Shaping a minibinder against an ArsR-type protein

The target, an HTH arsR-type domain-containing protein from Pseudomonadota: MDITMMQRAARQASDLMKALSNENRLMILCQLADGEKSVGELAALLELPQPAVSQQLARMRNQGLVASRKNAQMVHYSLAGDAATRVIAVLYELYCAPAEAQAKTGELEAAGDAPGEGSLR

The starting design, a minibinder of 71 residues: SEEEKQAVGEDLFQQFMEMQKATYIAILKRKYPNLSDEEIEKMADEILDRYYDRLRKAFLEVFSIIVAEAQ

The predicted pose of the binder on its target:
């Protein structure tokens, strides 16, 4: 293995790691795991400005994490079906995990406090 | 060499996990501002430990593909 090729591969992997270690990008990827969405839909769901979402989507598309599809007036984004999809699937469970993960943690802790509502469960 | 590829991949995976822990801690502190830093870190460790093997497998597969494409 040429050390130059290993260094290039390590840099590409590092860029992927950095792309997947940002809260806003992770939230975008979580929404796309549920299905294809437009920039407007993502901006509304995440309560972010459309230009900020569009910039993140463009970066992620260039990194191979998402793909875009043009449908007349609108561009829709979806998760890319390439190598990174398996990592994104696990991250989705980690960051967008259903209440089950939180409920399990709460059951182990045994409640000593009550949140403001539904607290008597 | 395969040994060097595996060592580089494992080192990068450990760096990835540290970055994920920092990200998850930041999210938990925002969601649970009343929990202590120690409690937050324990929660992050427990969750990441649950997904450790799956993340490791997926990450190393991606790294292997990146290495193969660099050749």
């Amino acid at each position: 293995m040429d050390i130059t090729m290993m260094q290039r591969a390590a840099r590409q992997a590092s860029d992927l790691m950095k792309a997947l270690s940002n809260e806003n990008r992770l939230m975008i990827l979580c929404q796309l795991a549920d299905g294809e969405k437009s920039v407007g839909e993502l901006a509304a769901l995440l309560e972010l400005p459309q230009p900020a979402v569009s910039q993140q989507l463009a970066r992620m598309r260039n990194q191979g994490l998402v793909a875009s599809r043009k449908n007349a007036q609108m561009v829709h984004y979806s998760l890319a079906g390439d190598a990174a999809t398996r990592v994104i699937a696990v991250l989705y469970e980690l960051y967008c995990a259903p209440a089950e993960a939180q409920a399990k943690t709460g059951e182990l802790e045994a409640a000593g406090d009550a949140p403001g509502e539904g607290s008597l469960r | 060499s395969e040994e060097e590829k595996q060592a580089v991949g494992e080192d990068l995976f450990q760096q990835f996990m540290e970055m994920q822990k920092a990200t998850y801690i930041a999210i938990l502190k925002r969601k649970y501002p009343n929990l202590s830093d120690e409690e937050i870190e324990k929660m992050a460790d427990e969750i990441l430990d649950r997904y450790y093997d799956r993340l490791r497998k997926a990450f190393l597969e991606v790294f292997s593909i990146i290495v193969a494409e660099a050749q």

Every structure and outcome here is computed, and nothing has been measured.

The site is largely helical. Its nonpolar surface includes target M6, A9, A13 and M17 from early in the chain and A83, V87, L91, L94 and Y95 from later on, with charges at E23, R86 and E93. The binder lays two helices against it. Each round makes one or more swaps in the template, the best design so far, and is judged against it.

What does R50Y do, on the binder's second helix, where the arginine has no lasting contact with the target? Predicted binding stays about the same. The tyrosine finds no steady partner either, which probably explains the indifference, and the template stands.

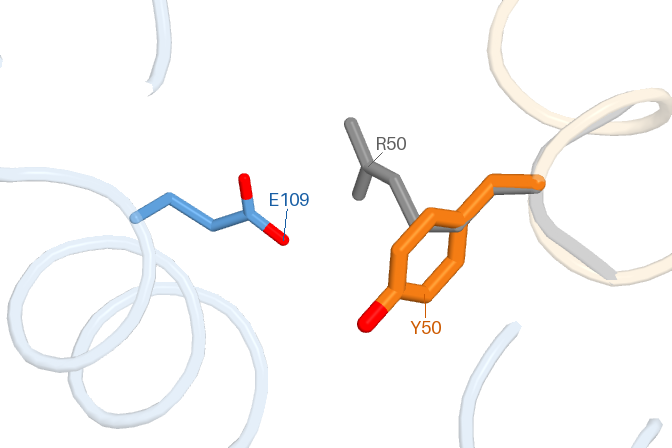
R50Y near target E109, with the old binder laid onto the new pose, the old side chain gray, the new one orange and target residues blue. Each close-up shows one of several predicted models, with close polar atoms joined by dashes; the text goes by what most predictions agree on, which may be fewer bonds.

Farther along that helix, binder I66 rests against target A9, Q12 and A13, so what follows from I66V? The swap is predicted to weaken binding and is dropped. No reliable pose emerges, so the new contacts are unknown. Valine is a carbon shorter and may fail to reach this patch.

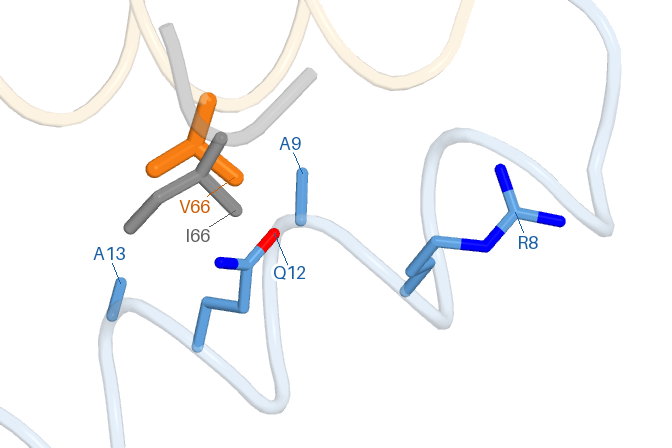
I66V with target R8, A9, Q12 and A13.

How does Y51L fare, given that this second-helix tyrosine lies on target V90, E93 and L94? It makes little difference to predicted binding and is not kept. Leucine touches the same residues, suggesting that an aliphatic side chain can stand in for the ring.

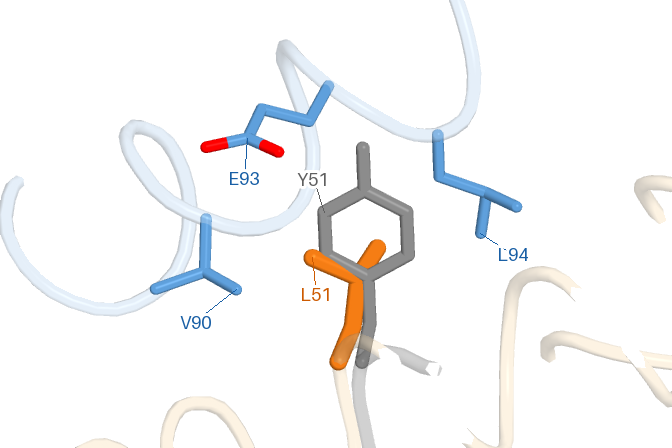
Y51L beside target V90, E93 and L94.

What about I47Y/R50E, on the same helix, where binder I47 touches target L94 and binder R50 has no regular partner? The pair is predicted to leave binding much as it was, and the template stays. The new tyrosine reaches target L94 and P98, while the glutamate remains free. Binder Y24 and Y51 lose contact with target L94 and V90 respectively, so gains and losses may cancel.

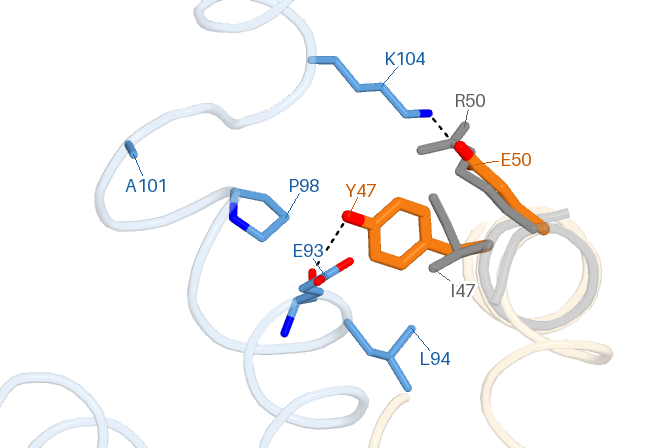
I47Y/R50E with target E93, L94, P98, A101 and K104.

On the first helix, binder Y24 leans on target L94 and Y95: what comes of Y24L? It is predicted to strengthen binding, and this variant becomes the template. Leucine keeps the same partners, while binder L48 and F63 part from target L94 and A9. The contacts do not explain the gain, though a smaller side chain may fit more comfortably.

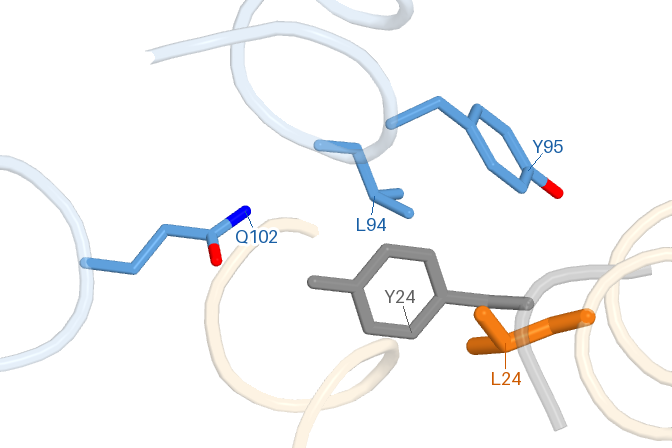
Y24L beside target L94, Y95 and Q102.

Binder R30, late in the first helix, forms a salt bridge with target E23, so what does R30K bring? Predicted binding is essentially unchanged, and arginine stays. Lysine lies against the same glutamate and preserves the bridge, as its positive charge would suggest.

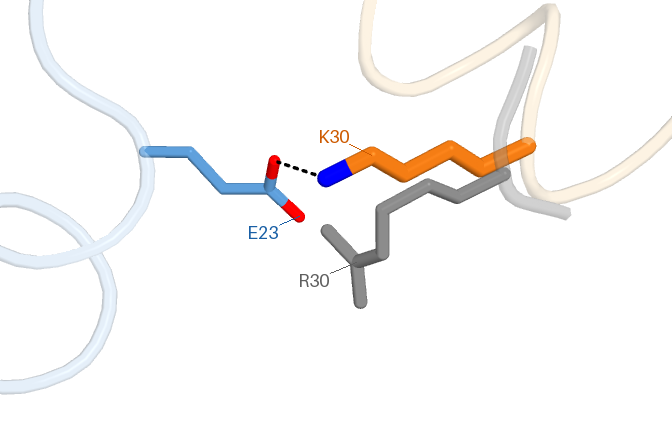
R30K with target E23.

What happens with V62A, where the second-helix valine sits against target A83 and V87? This round is predicted to strengthen binding, and the alanine joins the template. It retains only target A83, but binder I65 now reaches target D82 and R86, and binder I66 reaches target A83. Less bulk plausibly lets the helix settle closer.

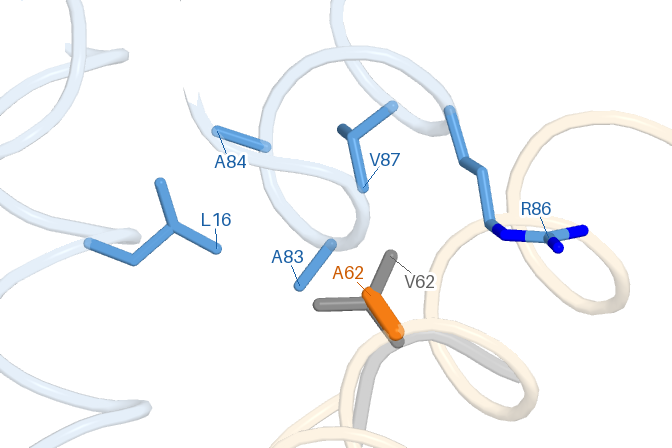
V62A among target L16, A83, A84, R86 and V87.

One turn earlier, binder A58 just grazes target R86, V87 and V90, so how does A58Y turn out? It is predicted to weaken binding greatly, and alanine is retained. Tyrosine presses on those same residues, but binder I65 loses target D82 and R86. The ring may prop the helix away from the surface, gaining local contact at a neighbor's expense.

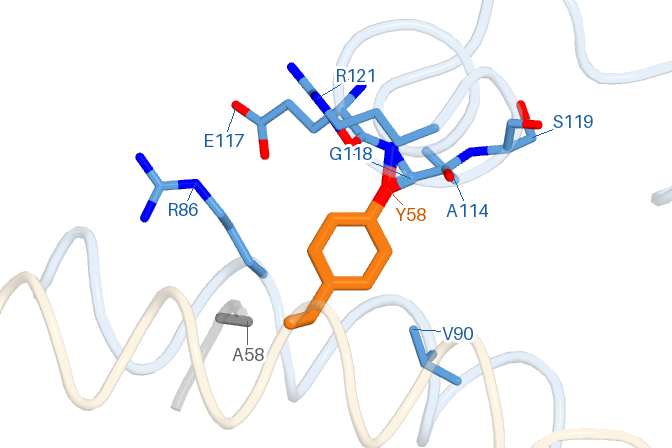
A58Y with target R86, V90 and nearby residues including E117 and R121.

What is the effect of R30A, which replaces the binder arginine paired with target E23? Predicted binding holds about level, and the template is unchanged. Alanine makes no lasting contact, so the bridge appears to contribute little, perhaps because water competes well for these charges.

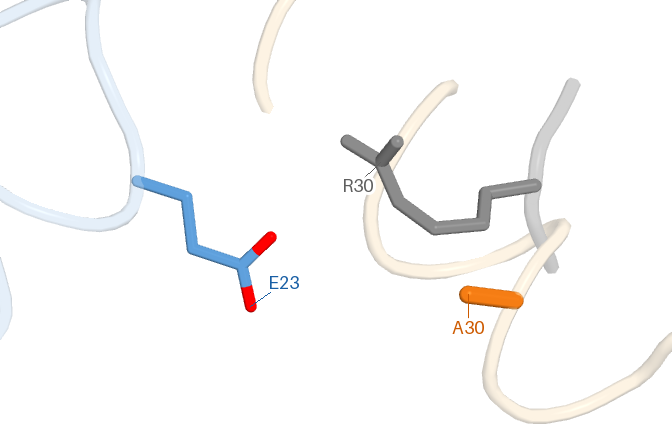
R30A with target E23.

Binder T23, in the first helix, hydrogen-bonds to the backbone of target S21 and touches target Y95: where does T23L lead? The swap is predicted to strengthen binding and is carried forward. Leucine gives up the hydrogen bond and nestles against target S21, E23 and Y95. Broader nonpolar packing seems to outweigh the lost bond.

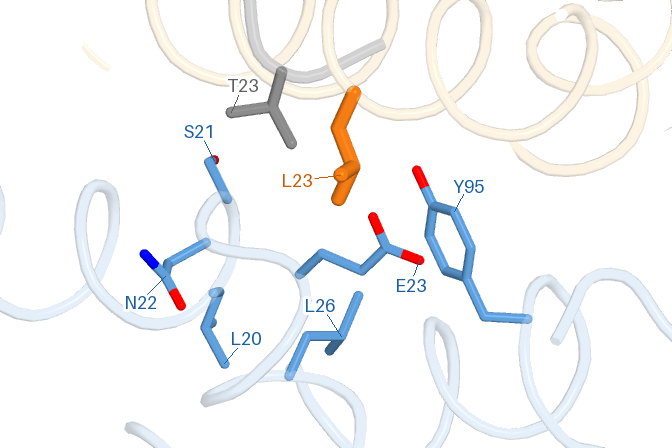
T23L among target L20, S21, N22, E23, L26 and Y95.

With that leucine against target S21, E23 and Y95, what does L23R do? It is predicted to weaken binding sharply, so leucine stays. Arginine still touches target E23 and Y95 but forms no salt bridge, and binder Q20 loses its hydrogen bond to the backbone of target L20. Binder I27 and I47 also lose packing. A long, charged side chain probably disrupts this snug spot, even with an acid nearby.

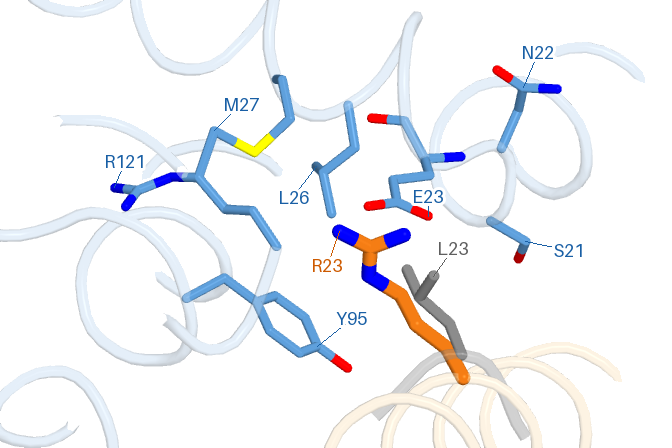
L23R with target residues including S21, E23, L26 and Y95.

How about R50Q, at a second-helix arginine with no steady hold on the target? Binding is predicted to remain about the same, and the swap is left behind. Glutamine is equally unengaged, consistent with the tolerance for tyrosine and glutamate here.

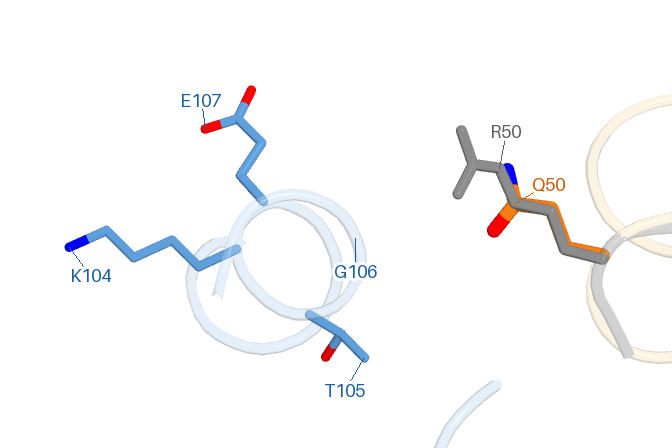
R50Q near target K104, T105, G106 and E107.

What comes of F16L/S64D, when binder F16 in the first helix contacts target M17, L20 and V87, and binder S64 in the second has no fixed partner? Predicted binding hardly moves, and neither swap is kept. Leucine holds only target M17, and aspartate stays free. Binder Q20 and F59 pick up target L91 and V87, which may compensate for the missing ring.

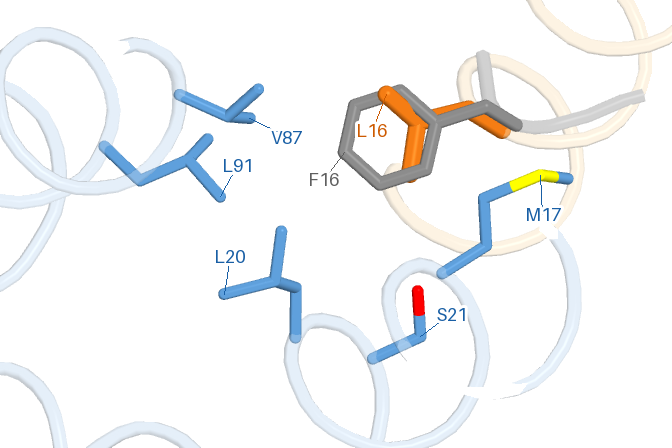
F16L among target M17, L20, S21, V87 and L91.

Binder I66 now spans target A9, Q12, A13 and A83, so how does I66A fare? This swap is predicted to weaken binding and is set aside. Alanine reaches only target A9, and binder I65 slips off target D82. Together with the valine result, this suggests that the position needs isoleucine's reach.

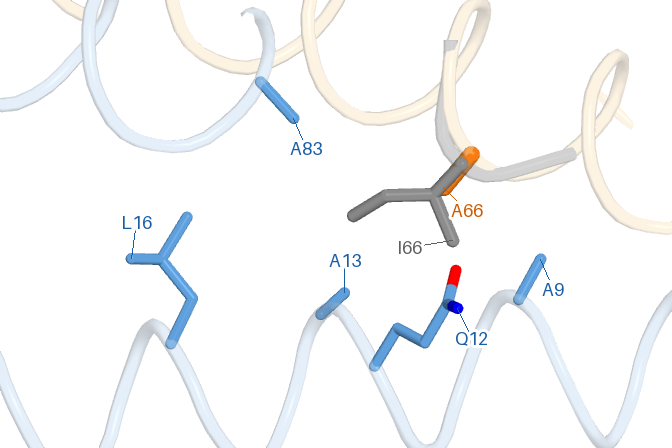
I66A with target A9, Q12, A13, L16 and A83.

What follows from L23A/F59S, where binder L23 meets target S21, E23 and Y95, and binder F59, on the second helix, meets target M17? The pair is predicted to weaken binding severely, and the template stands. Alanine keeps only target S21, serine merely brushes target M17 and V87, and binder L12, F16 and M19 each shed packing. Lost nonpolar bulk is the likely cause, but the round cannot apportion it between the swaps.

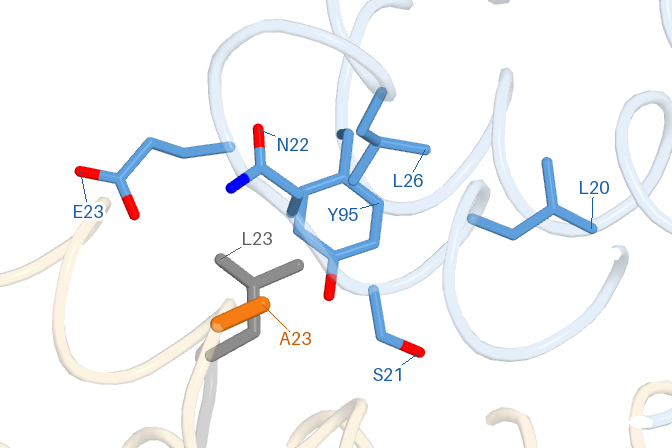
L23A with target L20, S21, N22, E23, L26 and Y95.

What does N34D do, in a binder loop where the asparagine makes no sustained target contact? It leaves predicted binding about where it was and is not adopted. Aspartate also goes unpartnered, presumably too distant for its charge to matter.

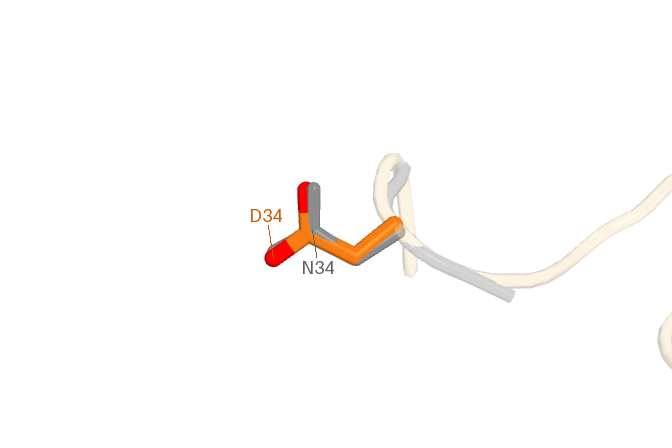
N34D, with no target residue close enough to draw.

Binder L12, in the first helix, lies against target A10 and M17: what about L12Y? No clear change in binding is predicted, so leucine remains. Tyrosine keeps those partners and adds target A13. There seems to be room for a ring, but no evident reward for it.

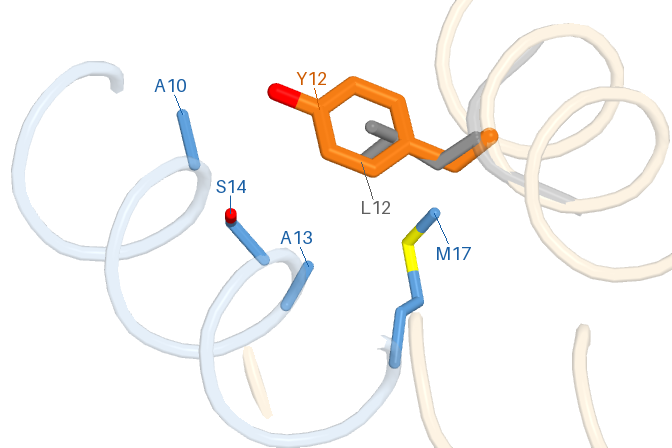
L12Y beside target A10, A13, S14 and M17.

How does E4L/D11A turn out, replacing two first-helix acids that have no steady target contact? Together the swaps are predicted to strengthen binding, and both enter the template. Leucine meets target M6 while alanine stays free, and binder Q15 and I47 gain target M17 and E117. New nonpolar packing, reduced negative charge or alanine's preference for helices could each contribute, and neither swap can be credited alone.

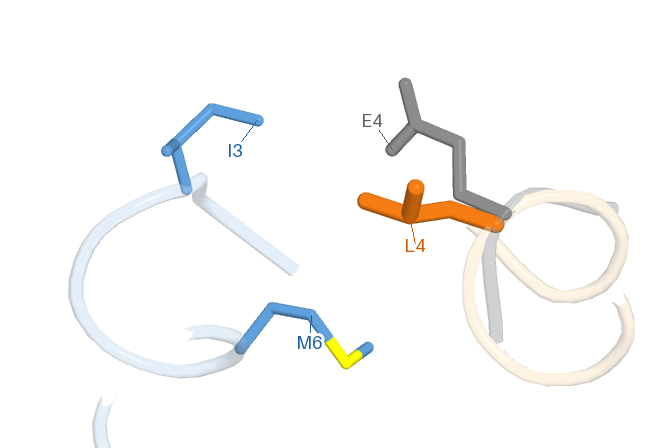
E4L with target I3 and M6.

The best design overall carries E4L/D11A/T23L/Y24L/V62A and is predicted to bind far more strongly than the start, with a confidently modelled interface. Its sequence is: SEELKQAVGEALFQQFMEMQKALLIAILKRKYPNLSDEEIEKMADEILDRYYDRLRKAFLEAFSIIVAEAQ

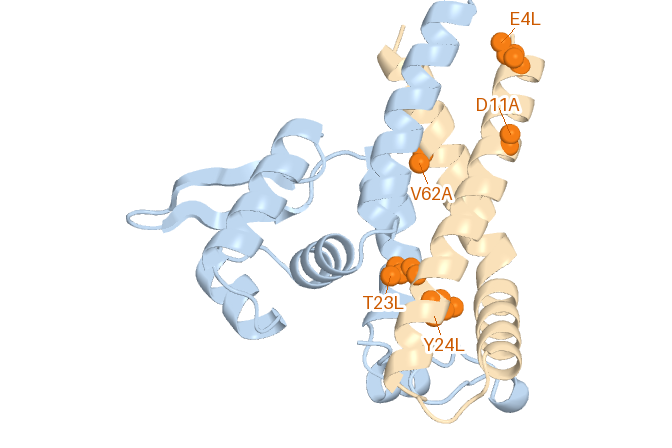
The whole final complex, with the target pale blue, the binder pale orange and side chains that differ from the start as orange spheres.

What, then, does this target want from a binder? The predictions favor two helices with nonpolar side chains sized to their places. On the first, they favor leucine at binder positions 23 and 24, around target Y95. Binder L12, F16 and M19 cover target M17, and binder Q20 hydrogen-bonds to target L20, S21 and Y95, although it is never itself swapped. Binder L4, against target M6, is favored in combination with binder A11.

On the second helix, the predictions favor alanine at binder positions 58 and 62, close to target V87 and A83, and isoleucine at 66 to reach target A9, Q12 and A13. Keeping binder F59 is prudent, though it is tested only in a pair. Binder positions 12, 30, 34, 50 and 51 tolerate the swaps tried, but binder R50 forms a salt bridge with target E117 in the final model, where its value is untested. The predictions argue against a bulky ring at binder position 58, arginine at 23, a shorter side chain at 66, and trimming 23 and 59 together.